# A greasy patch beside two acids: antibody mutations against a PqqD family protein

The target is a PqqD family protein from Microbacterium, a member of a family known for its role in making the redox cofactor PQQ. The site poses a mixed chemical problem: an oily surface of aliphatic side chains lies right beside acidic residues on a helix, with some basic residues close by. A binder must cover the grease without stranding charge in it, and answer the acids without crowding the bases. The structures here are computed, and so are the verdicts: each rests on a modelled interface, not on a measured affinity.

Target sequence: MSIGVAPSVGVEIADDAVYAAALPDGPIIVLRDSAQLIWQEAVGRERDQAIAAIAGLTGEAEGAISGPFHAFVDELVALGLLRED

Starting antibody, heavy-chain and light-chain variable domains: VH: DVQLQESGPSLVKPSQTLSLTCSVTGDSITSNLWSWIRKFPGNRLEYMGYVRPKGGTIYNPSLKSRISITRDTSKNQYYLDLNSVTTEDTATYYCANSIREYWGQGTLVTVSA VL: DIVLTQSPATLSVTPGNSVSLSCRASQSTDFLLHWYQQKSHESPRLLIKAADTRVSGIPSRFSGSGSGTDFTLSINSVETEDFGMYFCQQAFTGARTFGGGTKLEIK

Folding the sequences together gives this model.
Amino acid sequence: MSIGVAPSVGVEIADDAVYAAALPDGPIIVLRDSAQLIWQEAVGRERDQAIAAIAGLTGEAEGAISGPFHAFVDELVALGLLRED
Amino acid sequence: DVQLQESGPSLVKPSQTLSLTCSVTGDSITSNLWSWIRKFPGNRLEYMGYVRPKGGTIYNPSLKSRISITRDTSKNQYYLDLNSVTTEDTATYYCANSIREYWGQGTLVTVSA
Amino acid sequence: DIVLTQSPATLSVTPGNSVSLSCRASQSTDFLLHWYQQKSHESPRLLIKAADTRVSGIPSRFSGSGSGTDFTLSINSVETEDFGMYFCQQAFTGARTFGGGTKLEIK
């Protein structure tokens, strides 16, 4: 099951942030630093693949990444910003 | 509408395992995240952990290996086990859905000899 | 882990006046900060999710603002049913930490 952007959420990816908003009237949220990294590596991937990609980019062990990764993605799915198919 | 109801003993002895059940109606426990939260005397809330749709769990690090959250999908119930309790675990225990929009009524559990 | 400090601890107000409750995080929680109300003998009630989004059915006198480390819950024209405890919660980490609460009471 791969992670995707939820229906009716608009996204713009910039060098230093991800900007997302639930359309039409949701506020623009700004994801920076670790939140940005998790979003960018998660969208279009399965969770295990995203964790491996983040480990490769940061040099951190997958075991240190998986907990924070799951907690963040779970909350964004619960909020209706991400979905898993 | 989603409804959650806690059940279990109101009195548990120190060193034993506190075991609670949350019964859910109006939603499937396989389609959402399901949480346990507790409130200590003195109005302090502590998030304990949750179970994911596929059955994986995320726990508050402060509870480490003492906590276990499980479920029975055929009964649409999920459970809390807290091992090796002390009087400091005396609290009102709540179950809640993914974004904590729906909560159970809470059940007071007293840990006392 | 992330510590949430709520201030003031107690806020005494005459109904009809407006108030602001503060929640400050020790580290950024991004936008993942939620607000709850708990009245005596009731379960907590989610008021505001994701810093500023009012939950369906919550009166418009409640609003949230802030991001990162500084967050505010505002109550415009406090009504007698609003007295009780208010808690913030970060959901950026698995600890999903709650603040210590602000008690809103009648002056």

On the target, I29 and L31 (strands) and L76 and L79 (helix) supply much of the grease, D74 and E75 the acid, and R47 and R32 nearby positive charge. In the starting model, the heavy chain mostly faces D74, while the light chain covers the oily patch and also reaches E75. Each trial below is compared with the parent, the best design up to that point.

## 1. Heavy-chain R52T and R100K

R52, in CDR-H2, formed a salt bridge with target D74 and packed against H70 and D74, though it also sat near the like-charged R47. R100, in CDR-H3, formed a salt bridge with E75. With both mutations, the antibody was a far poorer predicted binder, and the parent stayed. T52 made only slight contact with D74, and K100 had no lasting contact. Threonine carries no charge to pair with D74, a probable part of the loss, but the trial cannot divide the blame.

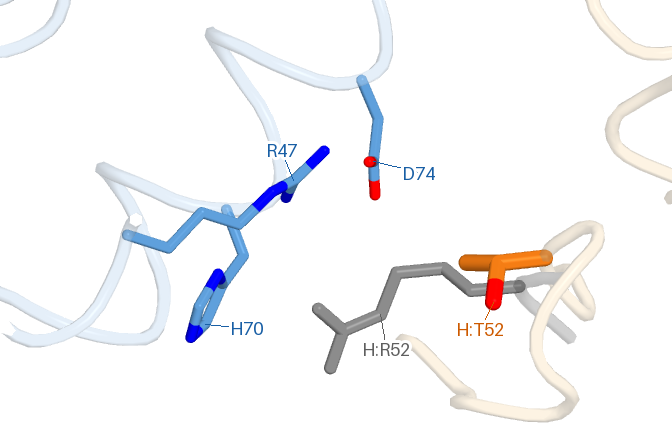
Heavy-chain R52T near target R47, H70 and D74, with the old side chain in gray, the new one in orange and the target in blue. Each close-up shows one of several predicted models, with close polar atoms joined by dashes; the description keeps to bonds found in a majority of the models.

## 2. Heavy-chain I58L and light-chain R96L

I58, in CDR-H2, brushed target H70 and D74. R96, in CDR-L3, did more: its side chain hydrogen-bonded to the backbone of A71 and formed a salt bridge with E75. Predicted affinity was lower with the pair, so the parent was kept. L58 gained packing on H70 and A71, but L96 held no steady contact. The likely reason is that leucine cannot replace arginine's charge opposite E75.

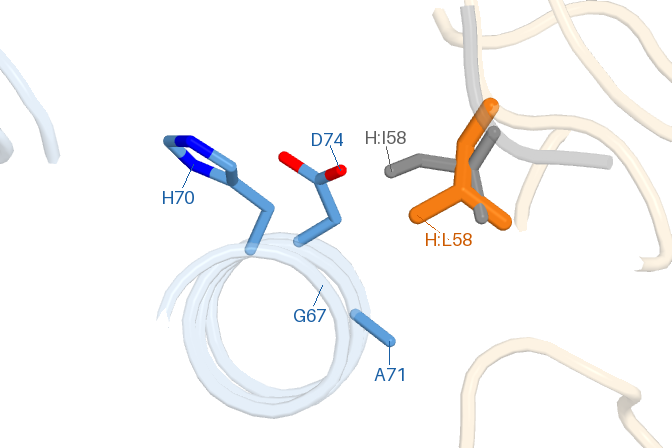
Heavy-chain I58L, shown with target G67, H70, A71 and D74.

## 3. Light-chain D30E and T53Q

D30, in CDR-L1, packed on target A35, and T53, in CDR-L2, grazed P27. The double mutant was a better predicted binder and became the new parent. E30 still packed on A35, while Q53 now packed properly on P27; light-chain F31 lost its contact with L76. Both new side chains are longer than the old ones, which may help them reach the target, but neither mutation was tested alone.

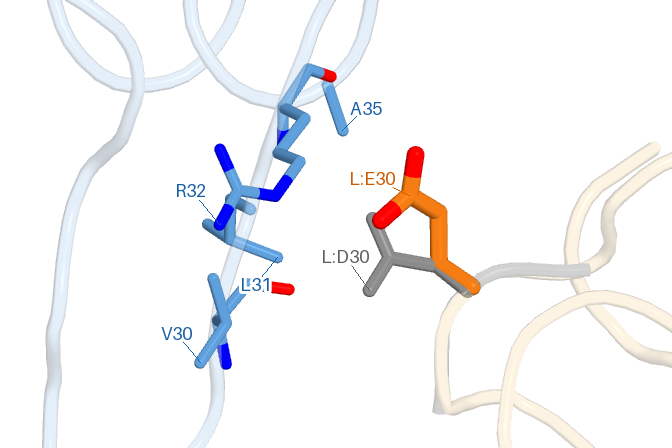
Light-chain D30E, with target V30, L31, R32 and A35.

## 4. Heavy-chain L33P and light-chain F31L

L33, in CDR-H1, packed on target D74. F31, in CDR-L1, lay on the oily patch against I29, L31 and L81. This combination was predicted to diminish binding, and the parent did not change. P33 lost its steady contact, and L31 of the light chain kept only I29. Leucine is smaller than phenylalanine and has no ring, so it probably covers less of the patch; the proline may have added its own cost.

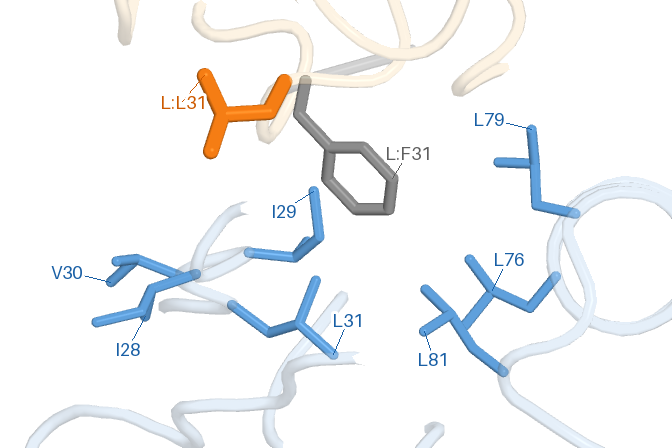
Light-chain F31L, shown among target I28, I29, V30, L31, L76, L79 and L81.

## 5. Heavy-chain L33K and light-chain F92K

L33 again started from its packing on target D74, while F92, in CDR-L3, packed on A35 and F72. Predicted affinity was much lower, and the mutations were dropped. K33 still packed on D74, but K92 was left with faint contacts to S34, A71 and F72. A charged lysine is a poor substitute for an aromatic ring beside alanine and phenylalanine, which makes F92K the likelier culprit, though not a proven one.

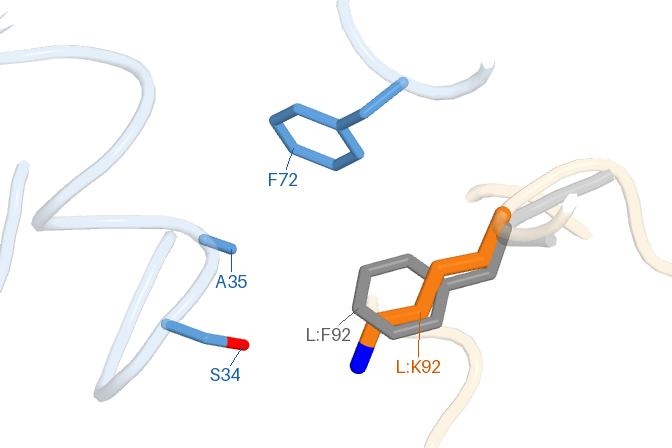
Light-chain F92K, with target S34, A35 and F72.

## 6. Light-chain F31W and H34N

Both positions are in CDR-L1. F31 covered target I29, L31 and L81, and H34 hydrogen-bonded to E75. Together the mutations gave a far poorer predicted binder, so the parent remained in place. W31 actually touched more of the patch, adding L76 and L79, whereas N34 merely grazed E75. The lost hydrogen bond may account for some of the drop; extra contact from the larger ring evidently did not make up for it.

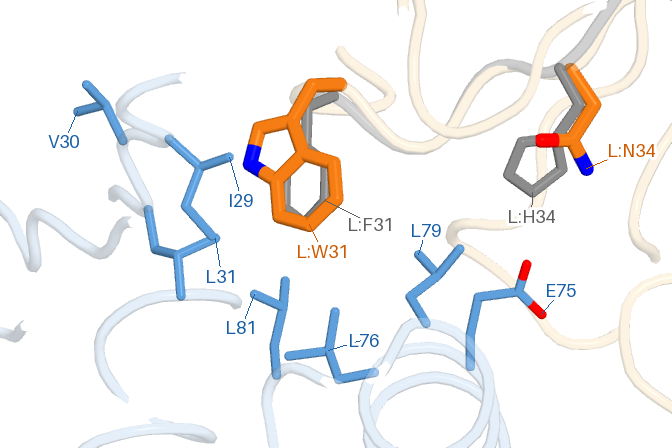
Light-chain F31W and H34N, with target I29, V30, L31, E75, L76, L79 and L81.

## 7. Heavy-chain L33V and light-chain L32Q

Here L33 packed on target D74, and L32, in CDR-L1, packed on F72, E75 and L76. The pair was predicted to weaken binding severely, and the parent carried on. The model could not place either new side chain with confidence, so their contacts are unknown. Glutamine is polar where leucine met F72 and L76, a plausible reason for trouble, but the valine cannot be cleared.

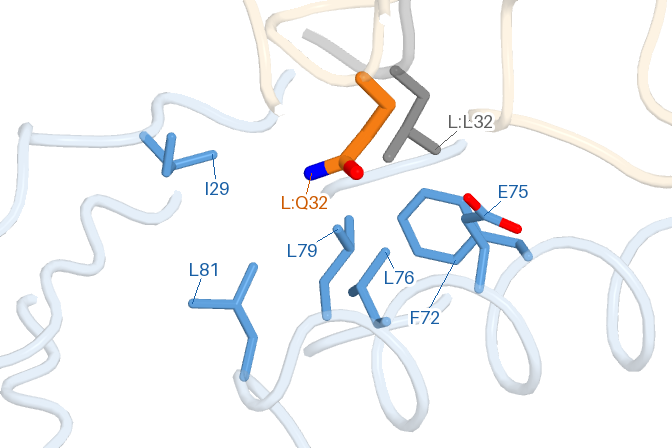
Light-chain L32Q, laid onto the earlier design's pose, with target I29, F72, E75, L76, L79 and L81.

## 8. Heavy-chain L33I and light-chain A50Y

L33 kept its place against target D74 in the parent, and A50, in CDR-L2, packed on L79. With isoleucine and tyrosine in their places, the antibody ranked as a much poorer predicted binder and was set aside. Neither new residue had a trustworthy position in the model. Tyrosine is far bulkier than alanine and may not fit against L79, but that remains a guess.

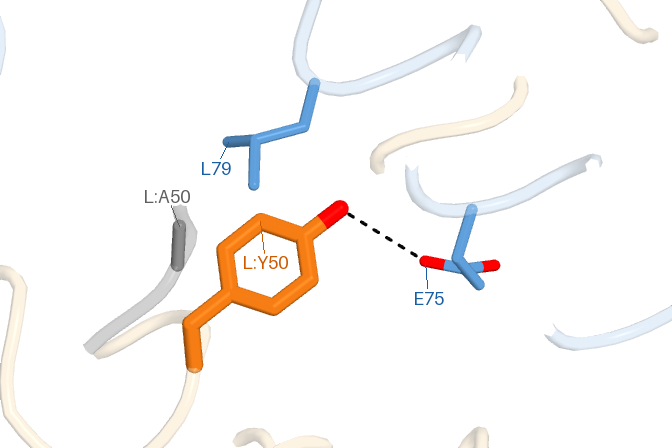
Light-chain A50Y, with target E75 and L79.

## 9. Heavy-chain S98G and light-chain G94E

S98, in CDR-H3, had no steady contact with the target, and G94, in CDR-L3, only skimmed A71. The two mutations were predicted to boost binding, and the design carrying them became the parent. G98 was as contact-free as the serine, while E94 packed on target G67 and light-chain F31 regained L76. Glutamate has a side chain to offer where glycine has none, so G94E may well be the source of the gain.

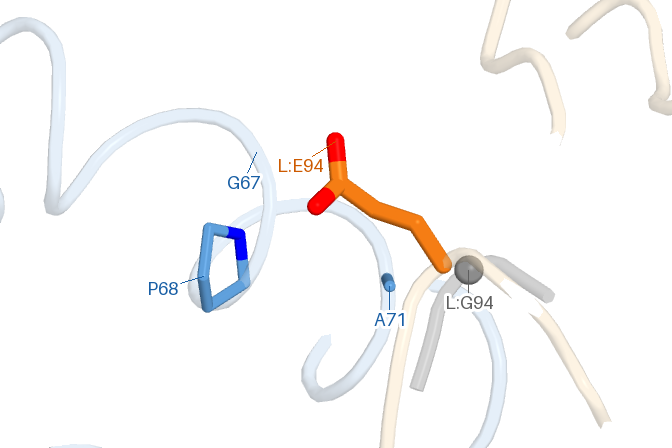
Light-chain G94E, with target G67, P68 and A71.

## 10. Light-chain D52T and A95S

D52, in CDR-L2, lightly touched target P27; A95, in CDR-L3, touched nothing steadily. This double mutant was a better predicted binder and replaced the parent. Yet T52 touched P27 just as lightly, and S95 made no steady contact either. The contacts do not explain the improvement, and it cannot be assigned to one mutation.

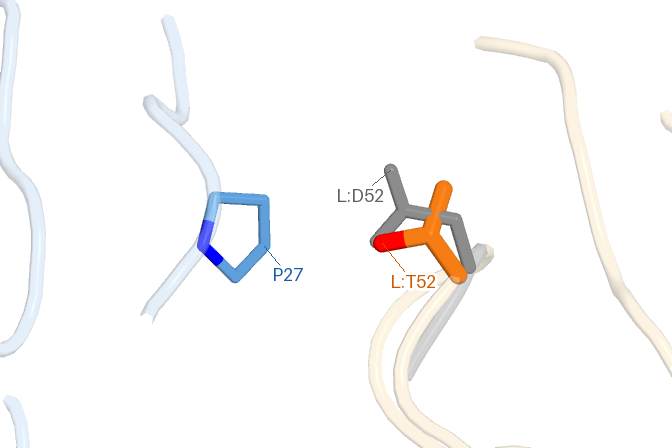
Light-chain D52T, with target P27.

## 11. Heavy-chain I58V and light-chain T29V

I58 now packed on target H70, while T29, in CDR-L1, had no steady contact. Predicted affinity was essentially unchanged, and the parent was retained. V58 slipped to a light touch on H70 and D74, V29 stayed out of contact, and light-chain F31 picked up L79. Valine is only slightly smaller than isoleucine and just as greasy, which fits so small an effect.

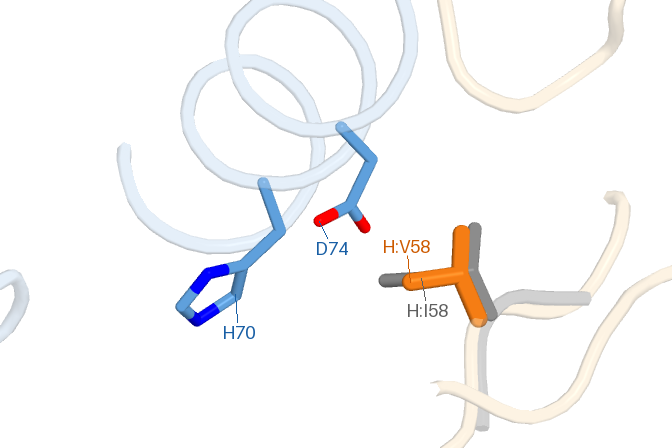
Heavy-chain I58V, with target H70 and D74.

## 12. Heavy-chain I58V and R100L

I58 packed on target H70, and R100 held its salt bridge with E75. Removing both side chains left the prediction about level with the parent, which was kept. V58 only brushed H70 and D74, L100 had no steady contact, heavy-chain R52 lost a hydrogen bond to H70, and light-chain R96 lost its packing on E75. R96 still had its salt bridge with E75, which may be why losing R100's charge was tolerated.

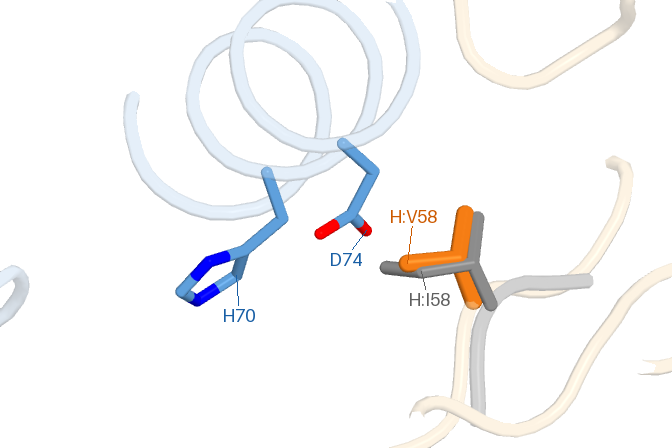
Heavy-chain I58V in the design that also carries R100L, with target H70 and D74.

## 13. Heavy-chain I99V and R100L

I99, in CDR-H3, packed on target A78, next to R100 and its salt bridge with E75. The outcome was a near tie, so the parent stood. V99 packed on both A78 and L79, L100 again found no steady contact, and light-chain R96 lost its packing on E75. Valine keeps the greasy character that suits A78 and L79, a likely reason that it was accepted.

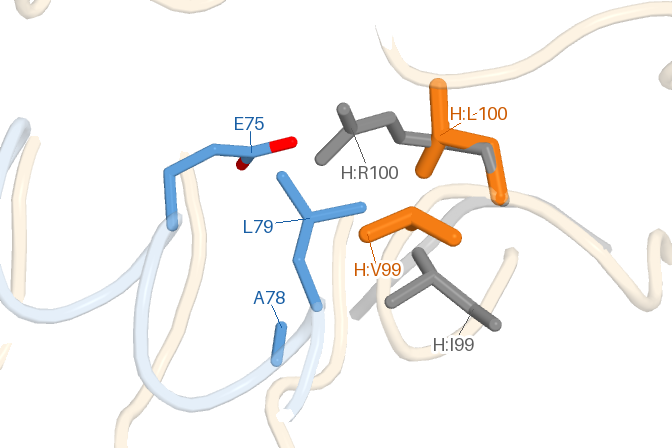
Heavy-chain I99V and R100L, with target E75, A78 and L79.

## 14. Heavy-chain I99V and light-chain T29V

I99 packed on target A78, and T29 had no steady contact. Binding was predicted to be much the same as the parent's, and neither mutation was carried forward. V99 reached A78 and L79, and V29 remained idle. Elsewhere, light-chain F31 gained L79 as L32 lost E75. One aliphatic side chain had replaced another at position 99, so a small effect is unsurprising.

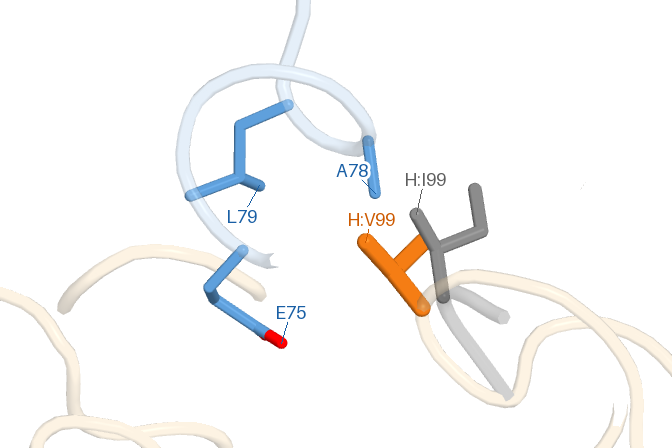
Heavy-chain I99V, with target E75, A78 and L79.

## 15. Heavy-chain K54S and I58V

K54, in CDR-H2, barely met target M1, and I58 packed on H70. The swap made no clear difference to predicted affinity, and the parent stayed. S54 had no steady contact and V58 only a light one with H70 and D74; heavy-chain R52 lost its hydrogen bond to H70, while light-chain F31 gained L79. K54 had little contact to lose, which fits the result.

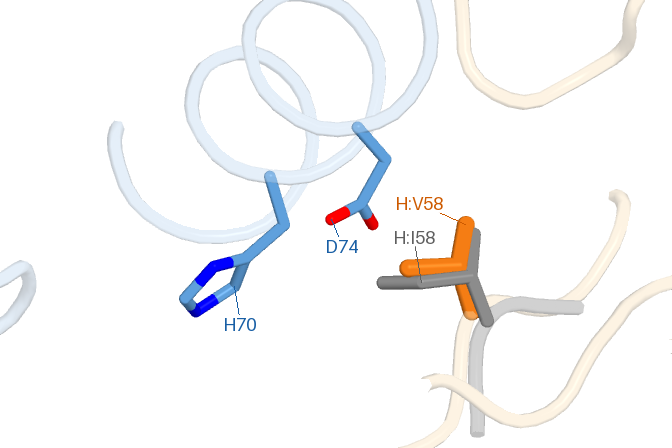
Heavy-chain I58V in the design that also carries K54S, with target H70 and D74.

## The best design and what this target wants

The best design is the one from trial 10, a far better predicted binder than the starting antibody. It carries heavy-chain S98G and light-chain D30E, D52T, T53Q, G94E and A95S.

Final antibody, heavy-chain and light-chain variable domains: VH: DVQLQESGPSLVKPSQTLSLTCSVTGDSITSNLWSWIRKFPGNRLEYMGYVRPKGGTIYNPSLKSRISITRDTSKNQYYLDLNSVTTEDTATYYCANGIREYWGQGTLVTVSA VL: DIVLTQSPATLSVTPGNSVSLSCRASQSTEFLLHWYQQKSHESPRLLIKAATQRVSGIPSRFSGSGSGTDFTLSINSVETEDFGMYFCQQAFTESRTFGGGTKLEIK

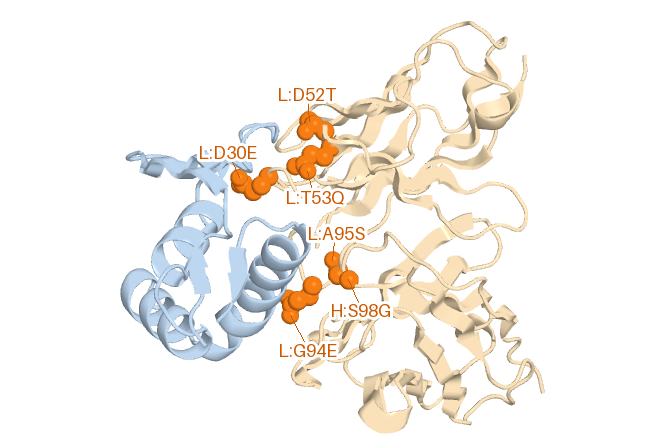
The whole final complex, with the target in pale blue, the binder in pale orange and the side chains that differ from the start as orange spheres.

The predictions favor a binder that meets the acids with positive charge and the grease with carbon. Heavy-chain R52 faces D74 and light-chain R96 faces E75; replacing either, always with a partner mutation, went with a loss, so both are best kept as arginine. Heavy-chain R100 looks more expendable: R100L was tolerated twice, which casts more suspicion on R52T in the first trial.

On the light chain, F31 and F92 are best left aromatic and L32 greasy. H34 is worth keeping for its hydrogen bond to E75, and A50 for its small size against L79. The evidence for each is a paired trial, so the doubt stands. Heavy-chain L33 fared badly as proline, lysine, valine and isoleucine, but always alongside another risky mutation; leucine is the cautious choice, not a proven need.

Heavy-chain positions 58 and 99 accept valine for isoleucine with little predicted change. The gains came with mutations at the rim of the light-chain surface, where E30, Q53 and E94 touch the target, though T52 and S95 show that contacts do not account for everything. The things to avoid are polar or charged side chains against the oily patch, and the loss of arginines that answer D74 and E75.